User: The target is a DUF6093 family protein from Cutibacterium.

Target sequence: MNISSLLGQARQMHLQLLTDTGIVERQGAPTVDELGTEHPTWEPVDRALPMLVQHVTRLASGAISSAGEPGLVVDHVAKLPMDVDVQLGDRVTVTGSHDPANLGAWFVTEVERQGWAITRRVHLERTWHSPSTPHS

Starting binder: NRFFSEEAEREARREMDRLLERAQEARRAGDPEAMRRLLRELRDAIARAFIEGLIDDDEFLVRIIAQLQLANQ

Backbone model:
Amino acid sequence: MNISSLLGQARQMHLQLLTDTGIVERQGAPTVDELGTEHPTWEPVDRALPMLVQHVTRLASGAISSAGEPGLVVDHVAKLPMDVDVQLGDRVTVTGSHDPANLGAWFVTEVERQGWAITRRVHLERTWHSPSTPHS
Amino acid sequence: NRFFSEEAEREARREMDRLLERAQEARRAGDPEAMRRLLRELRDAIARAFIEGLIDDDEFLVRIIAQLQLANQ
Repeated sequence: MNISSLLGQARQMHLQLLTDTGIVERQGAPTVDELGTEHPTWEPVDRALPMLVQHVTRLASGAISSAGEPGLVVDHVAKLPMDVDVQLGDRVTVTGSHDPANLGAWFVTEVERQGWAITRRVHLERTWHSPSTPHS
Repeated sequence: NRFFSEEAEREARREMDRLLERAQEARRAGDPEAMRRLLRELRDAIARAFIEGLIDDDEFLVRIIAQLQLANQ
């Protein structure tokens, strides 16, 4: 048994564990309403995509509460197939999940750089942000 | 946090370590039925730990490769 074959088997088993379902969407051309306000549009990148949304608890890096205690931060991470072209600022809508708290819209705040990986990992937040162009 | 704790992570790792050790013992004892059962239990424990976020992708890969290596001996 060579190592390439074992890695292939491990990757297939890992993909079978992506038991959540969602939609990845990307900002398109904004629309302008009657008041001149721009509204983002969302175009599908991929539909009915297997994924796994998880909660990761870690100590907040460099941040200490006013009481001197380290802060715990709950990050939300989506794991997606490696071939999905997910990018910073995309909207991920979870349509099916083993944990109903995962359902609904999330926004990609970080795409992890990974050298040797079997899934693409992205960080999620519930609040939409404009990561590149704030108005003002 | 609500879904994870450090204790749950340690307990999951102990269970996976124990299952691997028992499977290796069954192999040494020449008991292939016990070894196959323990390897299935190990695979399931690794999958549950990964789905629950108790181990990350790297740890999943290391553990599942060890399980596959033993299964193919």

Advisor: Every structure and every statement about binding here comes from computation, not from experimental measurement.

User: Binder residue F3 sits in a loop and rests against the target's H55. What does F3E do?

Advisor: Predicted affinity is essentially unchanged, so the starting binder remains the template. E3 has no lasting contact with the target, while the binder's D57 gains a salt bridge to target R121. The aromatic contact with H55 appears dispensable.

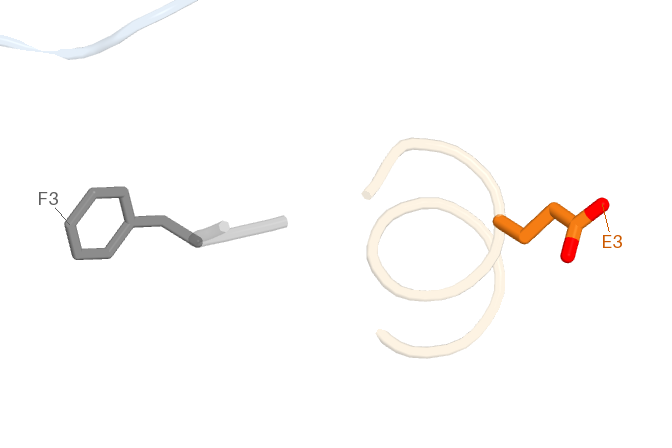
F3E, with the old binder overlaid on the new pose, the old side chain gray and the new one orange; target residues, blue in these close-ups, are too distant to appear. The close-ups each come from a single predicted structure, whose polar contacts are dashed; the text goes by what most predictions agree on, which may be fewer bonds.

User: In the binder's helix 3, D57 hydrogen-bonds to target H14 and T119 and forms a salt bridge with K79, while I65 touches L7. What about D57E with I65Y?

Advisor: This pair is expected to reduce affinity, and it yields no reliable pose from which to read contacts. Glutamate keeps the charge but may reach too far for those polar partners, or tyrosine may crowd L7. Either replacement could be responsible.

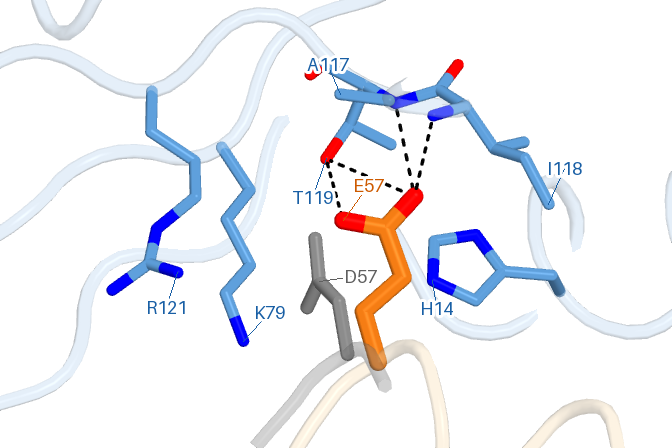
D57E with target H14, K79, A117, I118, T119 and R121.

User: A variant combines A47I and D58E. The binder's A47, in helix 2, lies against target L17, and D58 grazes W116. How does it fare?

Advisor: Predicted affinity holds level, and the template stays. I47 still meets L17 and E58 still grazes W116, but the binder's I51 loses L17 and its L68 loses M13. Position 47 seems to accept a larger hydrophobic group without any net benefit.

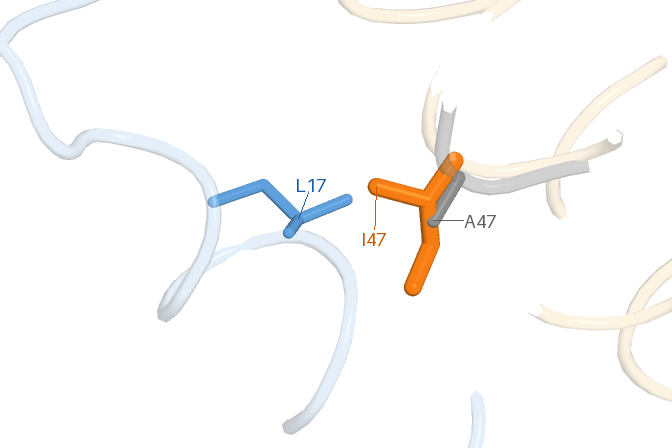
A47I beside target L17.

User: The binder's loop residue F4 leans on target H55 and V56. What happens with F4M?

Advisor: No real change in affinity is predicted, and the replacement is left behind. M4 makes no persistent target contact, which suggests that the ring's contacts contribute little.

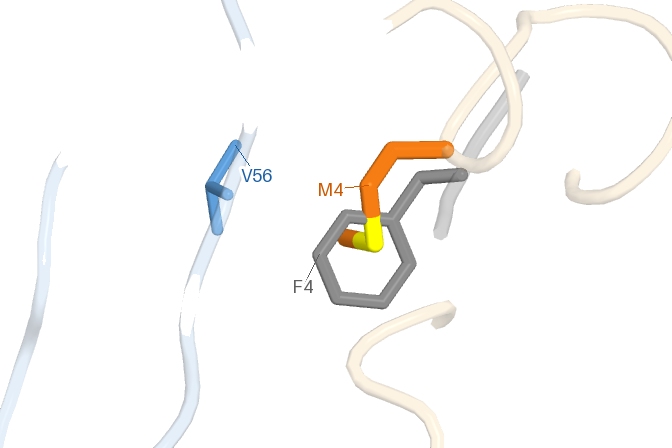
F4M near target V56, with the old binder overlaid on the new pose.

User: R43, in the binder's helix 2, lies against target M13. What does R43M do?

Advisor: Predicted affinity decreases, so the template keeps R43. The variant's placement on the target is too uncertain to describe. Methionine might seem a natural partner for another methionine, but arginine offers both a long nonpolar stem and a charged tip that can face water. That combination may matter, though the contacts don't establish why.

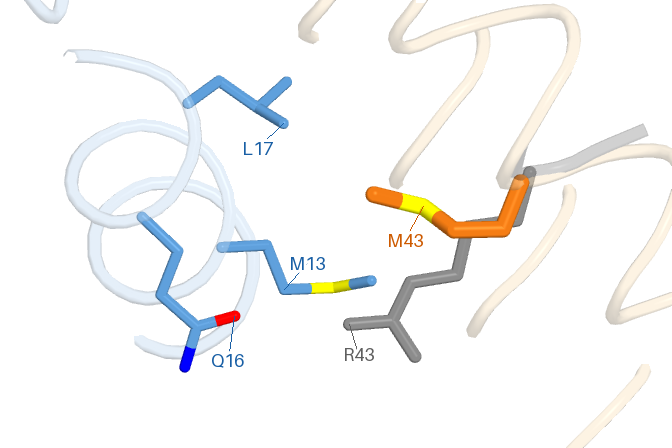
R43M with target M13, Q16 and L17.

User: What if the binder's F3, which touches target H55, stays aromatic as F3Y?

Advisor: Affinity is expected to stay about the same, and so does the template. Y3 fails to settle against the target despite its ring, so, as with glutamate, the H55 contact seems to be lost at little cost.

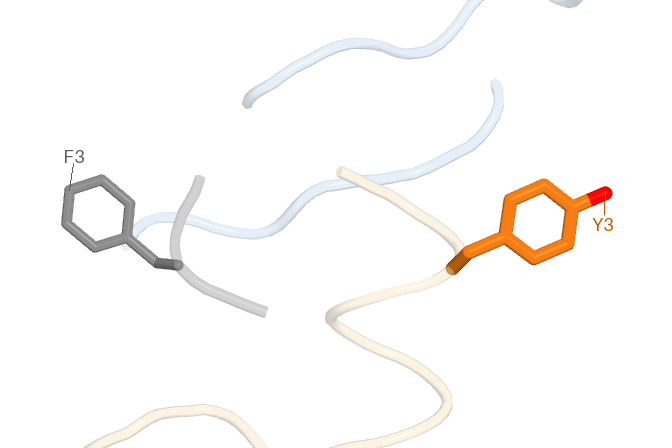
F3Y, with the old binder overlaid on the new pose and no target residue close enough to show.

User: L39G and I51V both fall in the binder's helix 2. L39 has no regular target partner, and I51 touches L17. What is the result?

Advisor: Predicted affinity hardly moves, and neither replacement is kept. G39 also stays clear of the target, and V51 preserves the L17 contact. Valine is one carbon smaller but still branched and hydrophobic, which is apparently enough here.

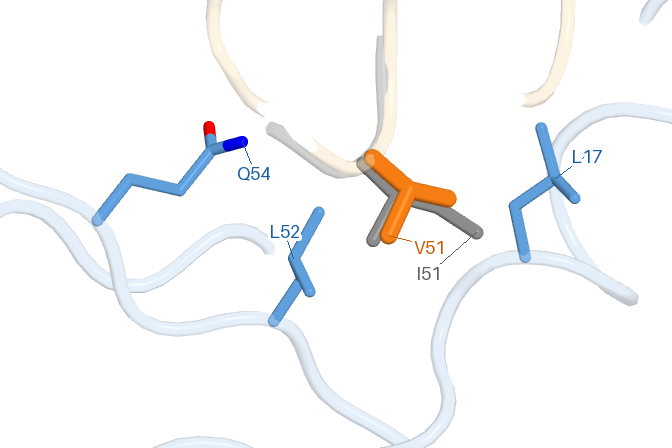
I51V with target L17, L52 and Q54.

User: And F3P, putting proline in place of the binder ring that meets target H55?

Advisor: The prediction shows no appreciable shift in affinity, leaving the template as it is. P3 only brushes target L72. Acidic, aromatic and backbone-constraining residues all give similar results, so the target seems indifferent to this position.

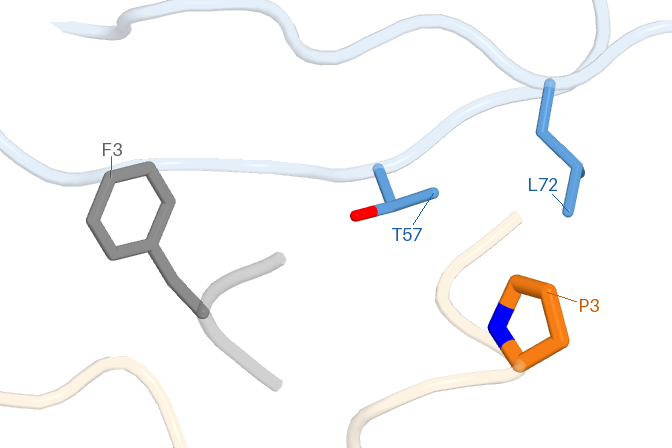
F3P near target T57 and L72, with the old binder overlaid on the new pose.

User: The binder's F4 touches target H55 and V56, and its D57 engages H14, K79 and T119. What do F4W and D57N do together?

Advisor: They are expected to reduce affinity and are dropped. No dependable pose emerges. Asparagine is close to aspartate in size but lacks the charge for a salt bridge with K79. Both variants that alter D57 lose predicted affinity, hinting that a short acidic side chain matters, but each carries a second replacement, and the bulky tryptophan could contribute here.

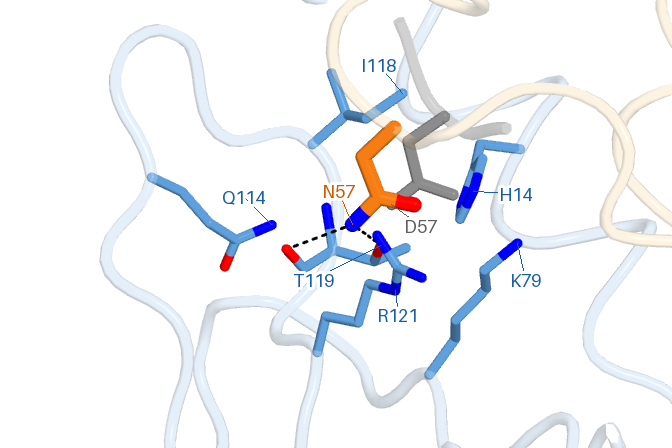
D57N with target H14, K79, Q114, I118, T119 and R121.

User: F50, in the binder's helix 2, sits among target H14, L17, L52 and K79, with a backbone hydrogen bond to Q54. What does F50Y do?

Advisor: Predicted affinity increases greatly, and this variant becomes the template. Y50 retains all of those contacts and adds hydrogen bonds to H14 and K79. The binder's D57 also gains a salt bridge to R121 and loses its hydrogen bond to T119.

The site is partly hydrophobic and partly polar, and tyrosine probably suits both parts: its ring covers the leucines while its hydroxyl pairs with histidine and lysine. The R121 bridge is a less likely explanation, since it also appears with F3E without a predicted gain.

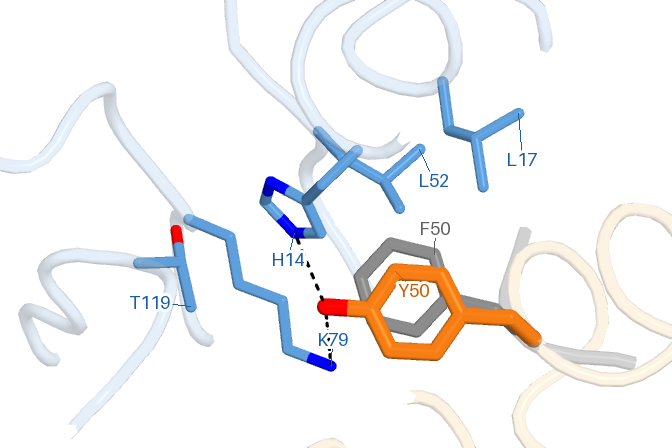
F50Y with target H14, L17, L52, K79 and T119.

User: On that template, what about N1V with I64A? The binder's N1 is a loop residue without a stable target contact, and I64, in helix 3, touches target A10 and M13.

Advisor: The pair is expected to enhance affinity, and both replacements join Y50 in the template. V1 skims target L72, and A64 keeps M13 while giving up A10. Elsewhere in the binder, I46 and F60 now reach M13, D57 touches I118, and L68 loses M13.

A smaller residue at 64 may let its neighbors close around the target's methionine. Neither replacement appears alone, however, so the credit can't be assigned.

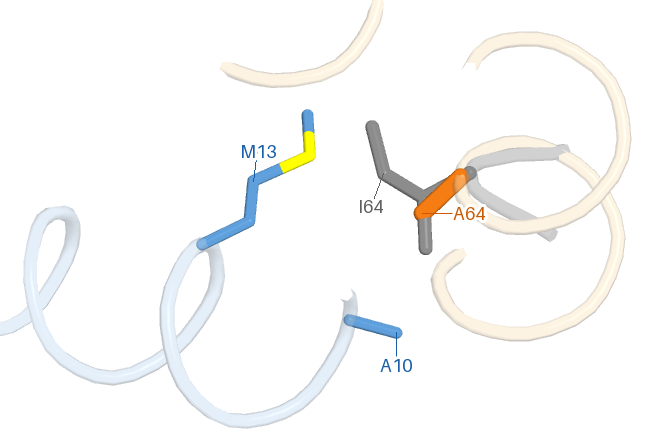
I64A with target A10 and M13.

User: Q69, in the binder's helix 3, rests on target L6. What follows from Q69A?

Advisor: Predicted affinity is roughly the same, and the template retains Q69. Alanine only just reaches L6, so the fuller contact made by glutamine probably adds little.

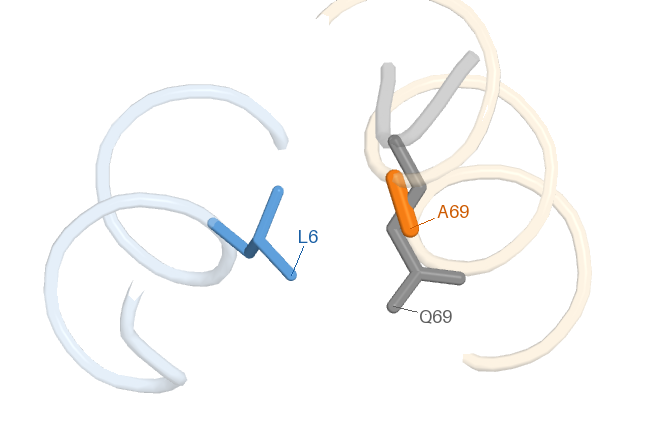
Q69A beside target L6.

User: In the current template, the binder's F4 has no consistent target contact. What does F4R do?

Advisor: It leaves expected affinity about where it is and isn't adopted. R4 finds no lasting partner either, and the binder's D57 loses its contact with I118. As with methionine, the result suggests that position 4 matters little to the interface.

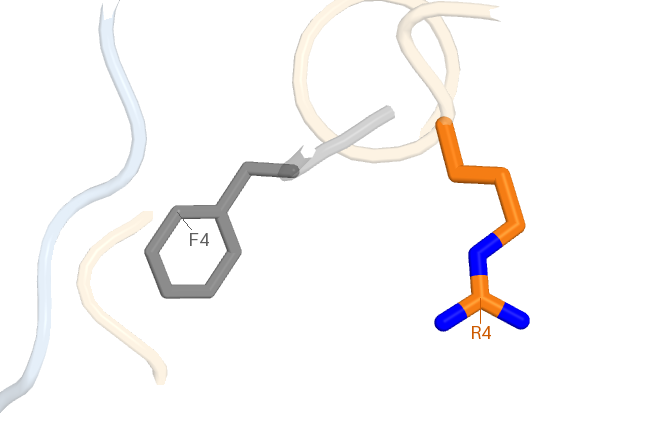
F4R, with the old binder overlaid on the new pose and no target residue within drawing range.

User: The binder's A47 still lies against target L17. How does A47D fare?

Advisor: Predicted affinity decreases, so A47 stays. D47 remains against L17. The binder's I46 loses M13, although L68 regains it and D57 recovers its hydrogen bond to T119. A carboxylate beside leucine likely gives up some water without gaining a polar partner. That fits the tolerance for isoleucine earlier: charge seems more troublesome here than size.

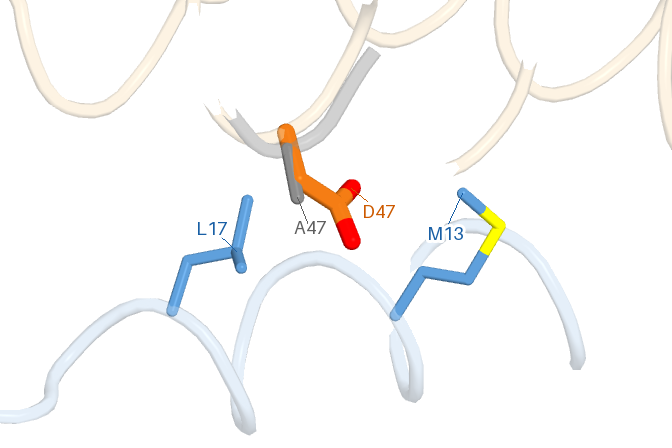
A47D with target M13 and L17.

User: Two binder loop residues, R2 and G53, lightly touch target T57 and Q54, respectively. What happens with R2N and G53D?

Advisor: Predicted affinity decreases sharply, and the template is unchanged. N2 still grazes T57. D53 forms salt bridges with target K79 and R121, while the binder's D57 loses its R121 bridge and gains hydrogen bonds to T119 and the backbone of I118 and T119. The I46 contact with M13 disappears.

New salt bridges need not help. D53 may compete with D57 for the same positive partners, or the loop may need a backbone shape that glycine adopts more easily. This variant alone can't exclude a role for R2N.

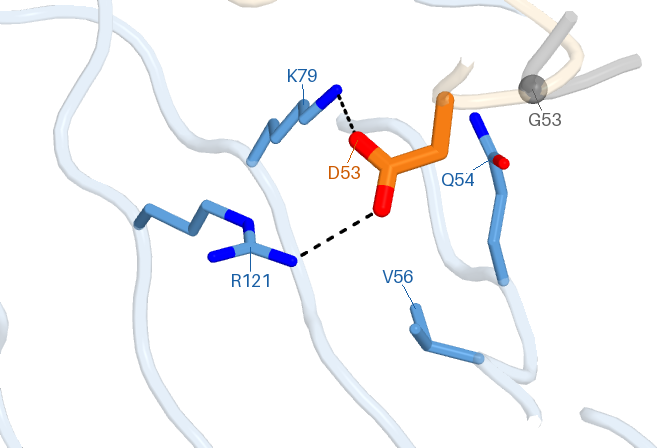
G53D with target Q54, V56, K79 and R121.

User: What about R2N with N72Y? The binder's R2 grazes target T57, and N72, in helix 3, touches M1 and hydrogen-bonds to Q9.

Advisor: This combination is expected to reduce affinity and is not carried forward. N2 keeps the faint T57 contact, and Y72 preserves both of asparagine's interactions while also lying against Q9. The contacts don't explain the loss, which could come from either replacement.

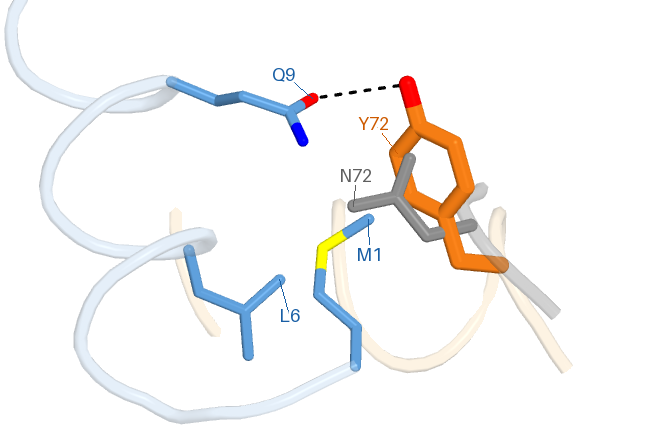
N72Y, in the variant with R2N, beside target M1, L6 and Q9.

User: And G53D with N72Y, where the template's G53 brushes target Q54 and its N72 meets M1 and Q9?

Advisor: A large decrease in affinity is predicted, so the template stands. D53 presses against Q54 and V56 and again bridges to K79 and R121. Y72 touches M1, L6 and Q9, keeping the Q9 hydrogen bond. The binder gains contacts from D57 to T119, D58 to W116 and L68 to M13. However, Y50 loses its hydrogen bond to K79, D57 loses R121, and I46 loses M13.

Both variants containing G53D show large predicted losses, while the pair without it shows a more moderate one. That points to D53 as the main cause, plausibly by disturbing the network around K79 and R121, though it is never tested alone.

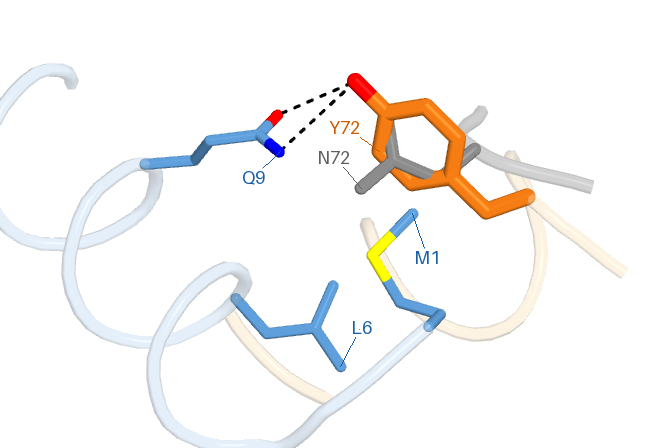
N72Y, in the variant with G53D, beside target M1, L6 and Q9.

User: Which design is best overall?

Advisor: It is the template carrying N1V, F50Y and I64A. Its predicted affinity is far higher than the starting binder's, and its interface is modelled with confidence.

Final binder: VRFFSEEAEREARREMDRLLERAQEARRAGDPEAMRRLLRELRDAIARAYIEGLIDDDEFLVRAIAQLQLANQ

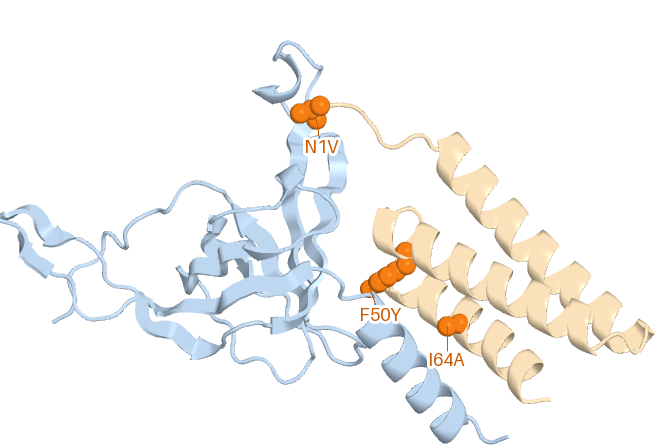
The whole final complex, with the target pale blue, the binder pale orange and the side chains that differ from the start as orange spheres.

User: What does this target want from a binder?

Advisor: The predictions most clearly favor tyrosine at binder position 50, with its ring against target L17 and L52 and hydrogen bonds to H14 and K79. Beside it, they favor keeping D57 paired with K79 and R121, and glycine at 53, although the evidence for both comes from double replacements.

The target's M13 and L17 call for nonpolar cover, supplied by binder I46, A47, I51, F60 and A64, along with R43, which methionine does not adequately replace. Isoleucine at 47 and valine at 51 appear tolerated, and alanine at 64 is favored in company with V1. Farther along helix 3, L68 meets target Q9 and A10, and N72 hydrogen-bonds to Q9. Binder positions 3, 4 and 69 look permissive.

The predictions argue against an acidic residue next to L17, a second carboxylate at 53 competing for K79 and R121, and, more tentatively, lengthening or neutralizing D57 or combining R2N with N72Y.